Nanobody variants against the ABC transporter ATP-binding protein YknY

The target is the ABC transporter ATP-binding protein YknY: MNVPYRLPETEPIIEAVGVTRTFGKGSAAVHALRGANLSIAPGRLVALRGRSGSGKTTLLNMLGSLDRPTDGAIYFKGKDITGWSDKQRNELRRTELGLIFQSFALVPYMSAYENVEFGLRIAGIAASKRREYAEQALDFVGLKPRMKHRPFELSGGEQQRVAIARAIAHRPSLLLADEPTAELDSRMGLQVMKVFKDLVQQERMTIILTTHDPAIMEIVDQVYALEDGHIVEQG

The starting nanobody, numbered sequentially rather than by an antibody scheme, is: QVQLQESGGGLVQPGGSLRLSCAASGDIFSIYAMGWYRQSPGKQRELVATITNRGRTVHVYSVKGRFTISRENAKNAWYLQMNSLKPEDTGVYYCHAHLRSGKDSWGQGTQVTVSS

Folding the sequences together gives this model.
Amino acid sequence: MNVPYRLPETEPIIEAVGVTRTFGKGSAAVHALRGANLSIAPGRLVALRGRSGSGKTTLLNMLGSLDRPTDGAIYFKGKDITGWSDKQRNELRRTELGLIFQSFALVPYMSAYENVEFGLRIAGIAASKRREYAEQALDFVGLKPRMKHRPFELSGGEQQRVAIARAIAHRPSLLLADEPTAELDSRMGLQVMKVFKDLVQQERMTIILTTHDPAIMEIVDQVYALEDGHIVEQG
Amino acid sequence: QVQLQESGGGLVQPGGSLRLSCAASGDIFSIYAMGWYRQSPGKQRELVATITNRGRTVHVYSVKGRFTISRENAKNAWYLQMNSLKPEDTGVYYCHAHLRSGKDSWGQGTQVTVSS
């Protein structure tokens, strides 16, 4: 019998294997994650959905090396990062990850350009490359003409697109976004989601976001639903 | 769709051993990860061990060194070898499949009772 050569399978960019997270002790303990499994192929737009308190932000924190699992393992590009030192985790976040975890969080006295350039400085991008990278990122999100504006001169949607540009300017492998459209009206939210889709389609970025918005589920490539710290079967 | 059936539970003395089996049928190629969960009286269901289709395994701290999850691809079966059993291991053990789609499937459970 001719069994064809083993076809290569896409290596996941990030995996969670039996990830648990428990806060506190005894009867007062909160079991935020109870055995989460996921495997994300590169170049995908992925949503973690669930109600407030379902564990989706906790899981995103694990994937972003902002917190450590109680049990289980996290793999990034095939390497087990679960037991990495704080220094290794800081380097991972600085160079490989783009993180969007707070409402915009732009420095209010810096222009859109300066906000993005500051992120490039933190990521360790050489000074000679920072202007080019910052302008490319702002151009990608459609804000190059407004790059000299400060946050108070920008709409909420424009501020979020600056935050996206800051998070991607150094060309991370993985972008993690916690409720990235929650503070936006539907029109501004769609503009942000179009930026994410373009990043995946044109730049082959991998993006994992959290949301409870059903409309976003129709846009993404893959959905993981969380309930009470478990990934549950969707009906 | 995936259907799961557990077997191998029973009554055992402390220090004893049991081997739980989980047989899967249906769309078994969609399974990304298989796990064993247990539910002790009065408590919520909790993870015991998991194994992925790439062979990565996790055992929670309370069972590490005593329990071993494994699989037998030829039989589409997964196992939990439980050694050095303690009364606190008593509970209903569930086989769980996490599918690549993100959905999951649960077995009906098998009772494990550890008492002197």

Every structure and binding outcome here is computed, and none is measured.

Changing D to R at position 104, in the binder's CDR3, gives a poorer predicted binder. The aspartate only grazes target residues I231, V232 and E233, and with arginine there is no reliable pose to inspect. A positive charge near E233 might seem attractive, but such light contacts do not explain the result. D104 stays.

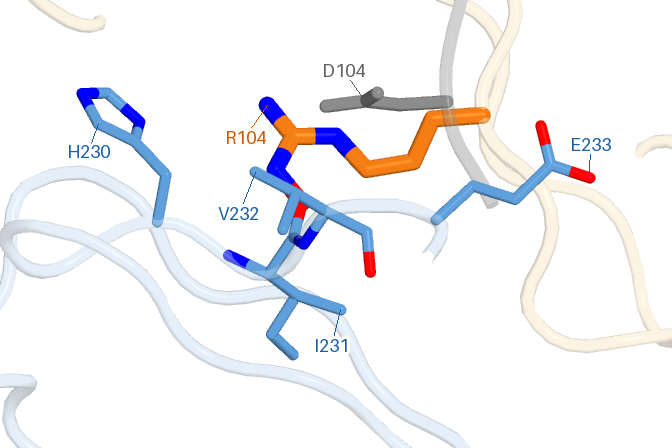
D to R at binder position 104, with the old side chain in gray, the new one in orange, and target residues H230 to E233 in blue. These views use one predicted model apiece and draw its polar contacts as dashes; some don't hold up in repeat predictions, and the text doesn't count them.

With N to D at position 53, in CDR2, predicted affinity is higher. The asparagine has no consistent contact with the target, whereas the aspartate rests against target Y5. The side chains are nearly the same shape, so the added charge may help seat the loop, although no salt bridge appears at this position. This mutant becomes the parent.

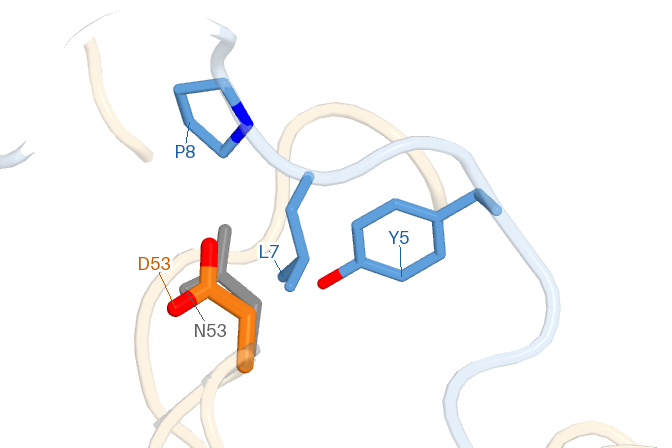
N to D at binder position 53, with target Y5, L7 and P8.

The next mutant combines V to A at position 58 in CDR2 with R to I at position 100 in CDR3, and it comes out far behind in the prediction. A58 still touches target V17 and G72, as the valine does. R100 lies against target P8 and makes a backbone hydrogen bond with Q222, while I100 makes one with target Q234 instead. The whole pose shifts, breaking the hydrogen bonds from binder Y32 to target E15, and from binder Y37 and H98 to the target backbone at G35 and N37. Either change could be responsible, and neither is kept.

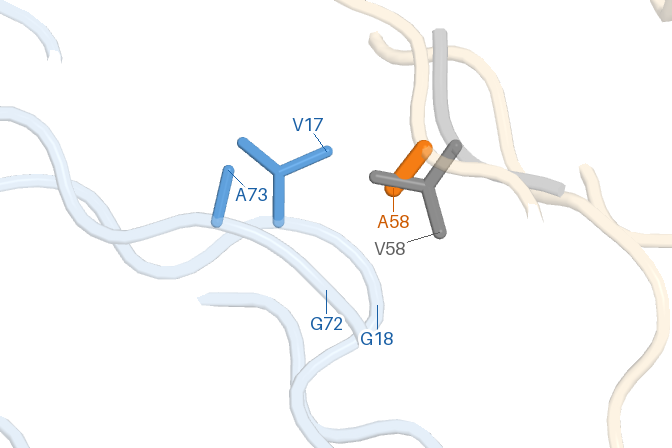
V to A at binder position 58, with target V17, G18, G72 and A73.

T to Y at position 52, in CDR2, is computed to be strongly unfavorable. The parent's threonine sits against target V17, and the mutant has no dependable pose. The likely reading is that a compact side chain fits against this strand and an aromatic ring has no room.

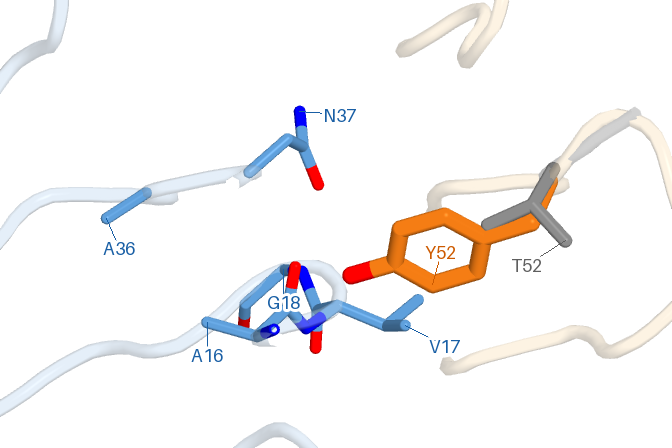
T to Y at binder position 52, with the mutant overlaid on the parent's pose beside target A16, V17, G18, A36 and N37.

Predicted affinity is much lower with R to Y at position 56, also in CDR2. The arginine forms a salt bridge with target E15 and leans on target Y75, while the tyrosine mutant cannot be placed with confidence. Tyrosine could in principle stack on Y75, but it cannot supply a positive charge, which suggests that the salt bridge matters.

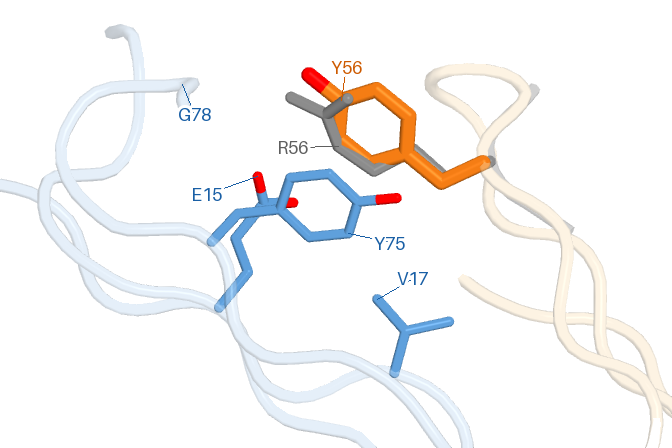
R to Y at binder position 56, with target E15, V17, Y75 and G78.

H to A at position 96, at the base of CDR3, makes a poorer predicted binder. Neither residue holds a steady contact with the target, yet the interface rearranges. Binder Y32 trades its hydrogen bond to target E15 for bonds to the backbone of N37 and L38, and binder Q44 gains packing on target R34. Binder A33 loses its contact with target N37, and binder H98 loses its hydrogen bond there. H96 may help by supporting nearby loops, and it is retained.

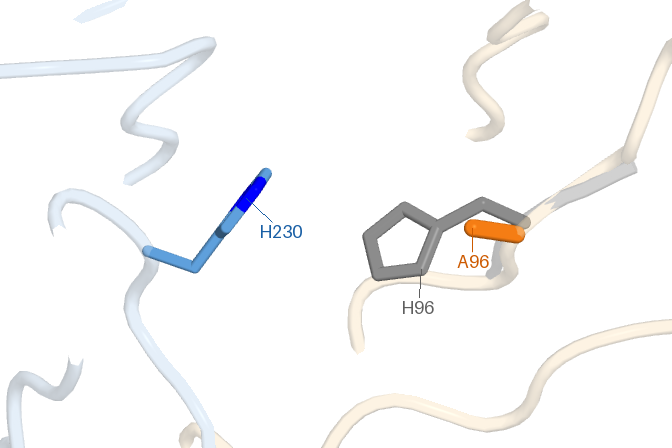
H to A at binder position 96, with target H230.

Together, F to I at position 29 in CDR1 and H to F at position 98 in CDR3 come out ahead in the prediction. Position 29 stays peripheral, with phenylalanine brushing target P4 and Y5 and isoleucine brushing only Y5. F98 gives up the histidine's hydrogen bond to the target N37 backbone, but keeps the packing on N37 and I231 and also reaches Y224. Elsewhere, binder R56 gains a hydrogen bond to the target G78 backbone, and binder Y32 leaves target L38. A nonpolar ring plausibly suits I231 and Y224, though the gain cannot be assigned to one change. Both pass into the new parent.

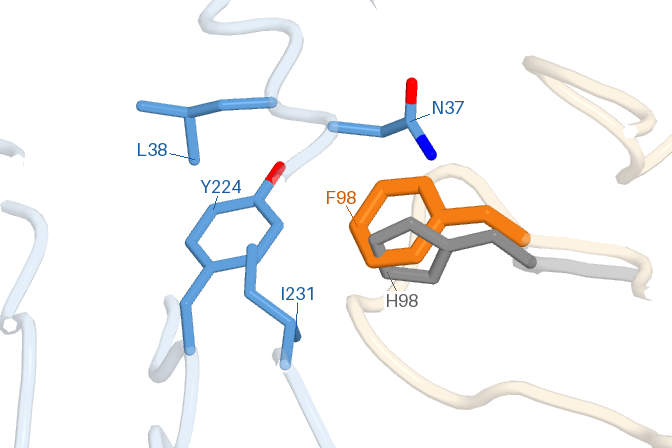
H to F at binder position 98, with target N37, L38, Y224 and I231.

Changing D to Y at position 104 is computed to be unfavorable. Where the aspartate barely reaches target I231, V232 and E233, the tyrosine packs against them and hydrogen bonds to the E233 backbone. The fuller contact does not account for the loss. Since arginine also falls behind here, aspartate's small size or negative charge may suit the loop, and it stays.

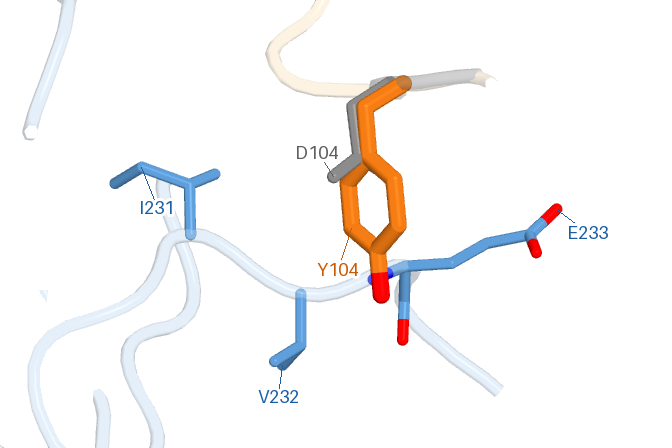
D to Y at binder position 104, with target I231, V232 and E233.

R to Q at position 100 yields a much poorer predicted binder. In this parent, the arginine lies against target P8 and makes a backbone hydrogen bond with target Y224. Glutamine keeps no steady contact, and binder T50 also comes away from target V17. Arginine's reach or charge therefore seems important, which could also account for part of the earlier loss with isoleucine here.

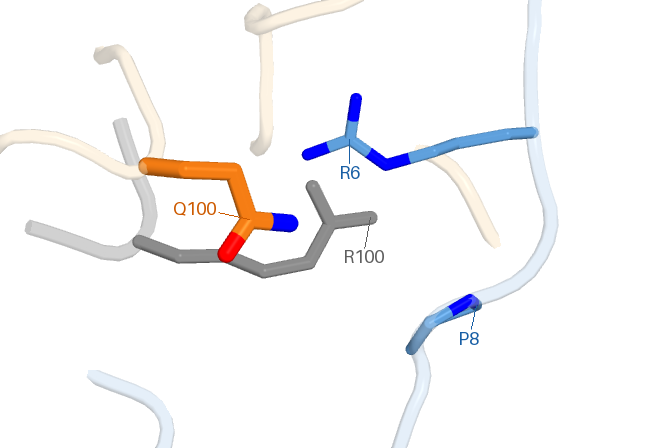
R to Q at binder position 100, with target R6 and P8.

With Y to I at position 32, in CDR1, the mutant comes out far behind in the prediction. The tyrosine hydrogen bonds to target E15 and covers N37 and S39, whereas isoleucine leaves no trustworthy pose. A shorter, branched side chain with neither ring nor hydroxyl probably cannot serve this polar stretch of the target.

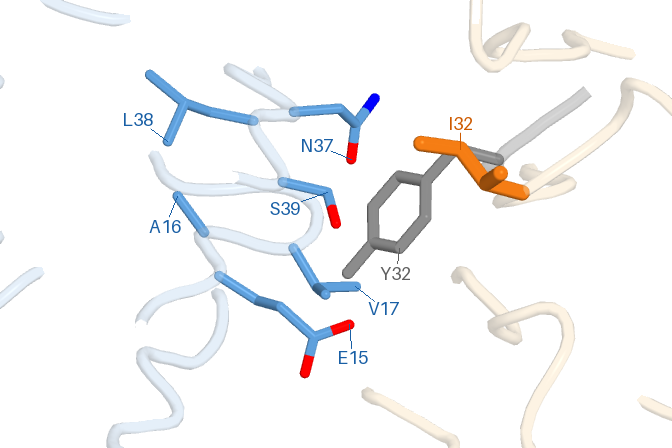
Y to I at binder position 32, with target E15 to V17 and N37 to S39.

Pairing R to E at position 54 in CDR2 with R to W at position 100 makes predicted affinity much lower. In the parent, R54 only skims target P8, T10, E11 and P12, while R100 has its contacts with target P8 and Y224. The mutant has no reliable pose. Glutamate could be repelled by target E11, and tryptophan removes an arginine that already appears important, but this mutant cannot separate the effects. Both arginines remain.

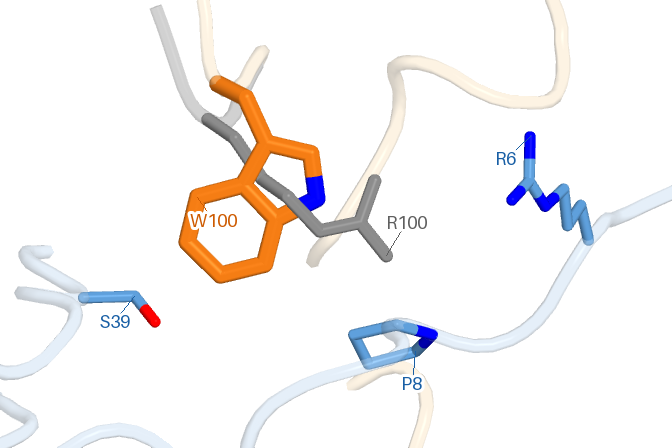
R to W at binder position 100, with the mutant overlaid on the parent's pose beside target R6, P8 and S39.

G to R at position 102, in CDR3, is computed to be strongly favorable. The glycine lightly touches target Q222, Y224, I231 and V232, and the arginine is similarly marginal, near V232, E233 and Q234. The clearer differences lie elsewhere. Binder Y32 leaves target E15 and S39, hydrogen bonds to the N37 backbone and packs on Q234. Binder Y37 gains a hydrogen bond to the target R34 backbone, while binder R56 loses its bond to G78. The arginine's own contacts do not explain so large a gain, but replacing a flexible glycine may settle CDR3 along the target's C-terminal strand. This mutant is the new parent.

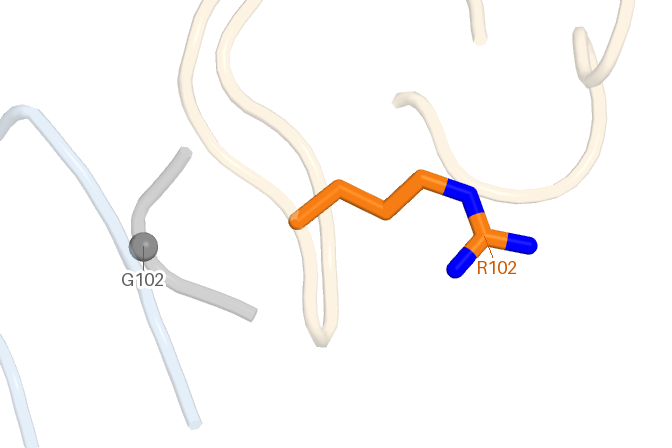
G to R at binder position 102, with the old binder overlaid on the new pose and no target residue near enough to draw.

On its own, R to E at position 54 gives a much poorer predicted binder. In the current parent, R54 forms salt bridges with target E11 and E15 and rests on P12. The glutamate mutant finds no convincing pose, as would be expected from putting a negative charge against an acidic patch. R54 is kept.

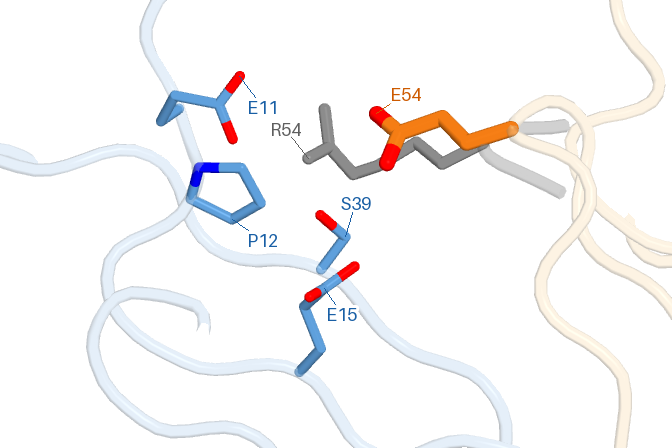
R to E at binder position 54, with the mutant overlaid on the parent's pose beside target E11, P12, E15 and S39.

A mutant carrying F to Y at position 98 and S to F at position 101, both in CDR3, falls far behind in the prediction. Y98 still packs on target N37 and adds hydrogen bonds to it and to the G35 backbone, but loses the phenylalanine's contact with I231. F101 keeps the serine's main-chain hydrogen bond with target Q234 and adds packing on G235. Binder W106 comes away from target H230. The lost packing may outweigh the new contacts, though neither change can be blamed alone, and both are dropped.

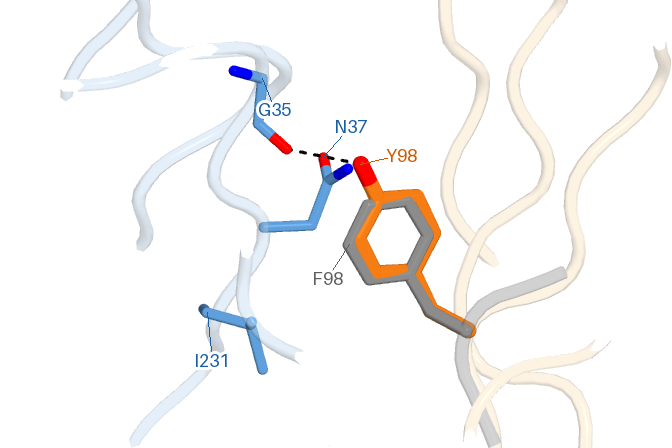
F to Y at binder position 98, with target G35, N37 and I231.

The best design carries F to I at position 29, N to D at 53, H to F at 98 and G to R at 102. Its modelled interface is confident, and it is a much better predicted binder than the start: QVQLQESGGGLVQPGGSLRLSCAASGDIISIYAMGWYRQSPGKQRELVATITDRGRTVHVYSVKGRFTISRENAKNAWYLQMNSLKPEDTGVYYCHAFLRSRKDSWGQGTQVTVSS

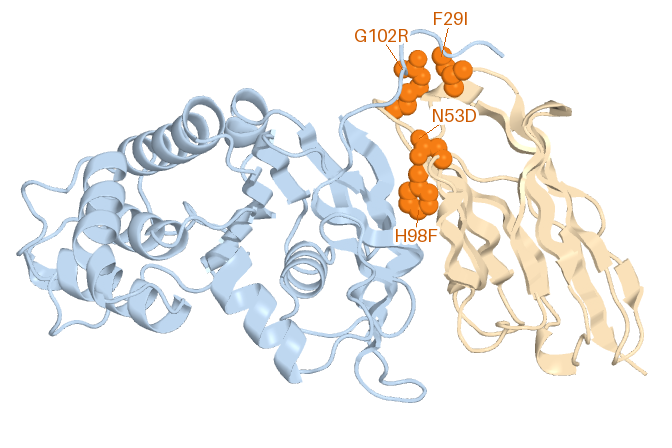
The final complex, with the target in pale blue, the binder in pale orange, and side chains that differ from the start as orange spheres.

Against YknY, the predictions favor positive charge at binder positions 54 and 56, facing the target's acidic E11 and E15, and a compact residue at 52 against target V17. Around target N37, they favor tyrosine at binder position 32 and, with the caveat that it is only tested alongside other changes, phenylalanine at 98 reaching target I231. In CDR3 they favor arginine at 102, with binder S101 and D104 pairing through their main chains with target Q234 and V232. Aspartate is preferred to asparagine at binder position 53, and binder H96 and R100 are worth keeping even though neither is among the final design's main contacts.

The binder's framework also carries part of the modelled interface, although no mutant tests it. Its Y37 and Q44 hydrogen bond around target R34 and G35, L47 covers target G18 and T20, V60 and Y61 meet target D71, and W106 lies on target H230. The predictions argue against an acid at binder position 54, tyrosine at 52 or 56, isoleucine at 32, and large replacements at 104, even one that makes more contact with the target.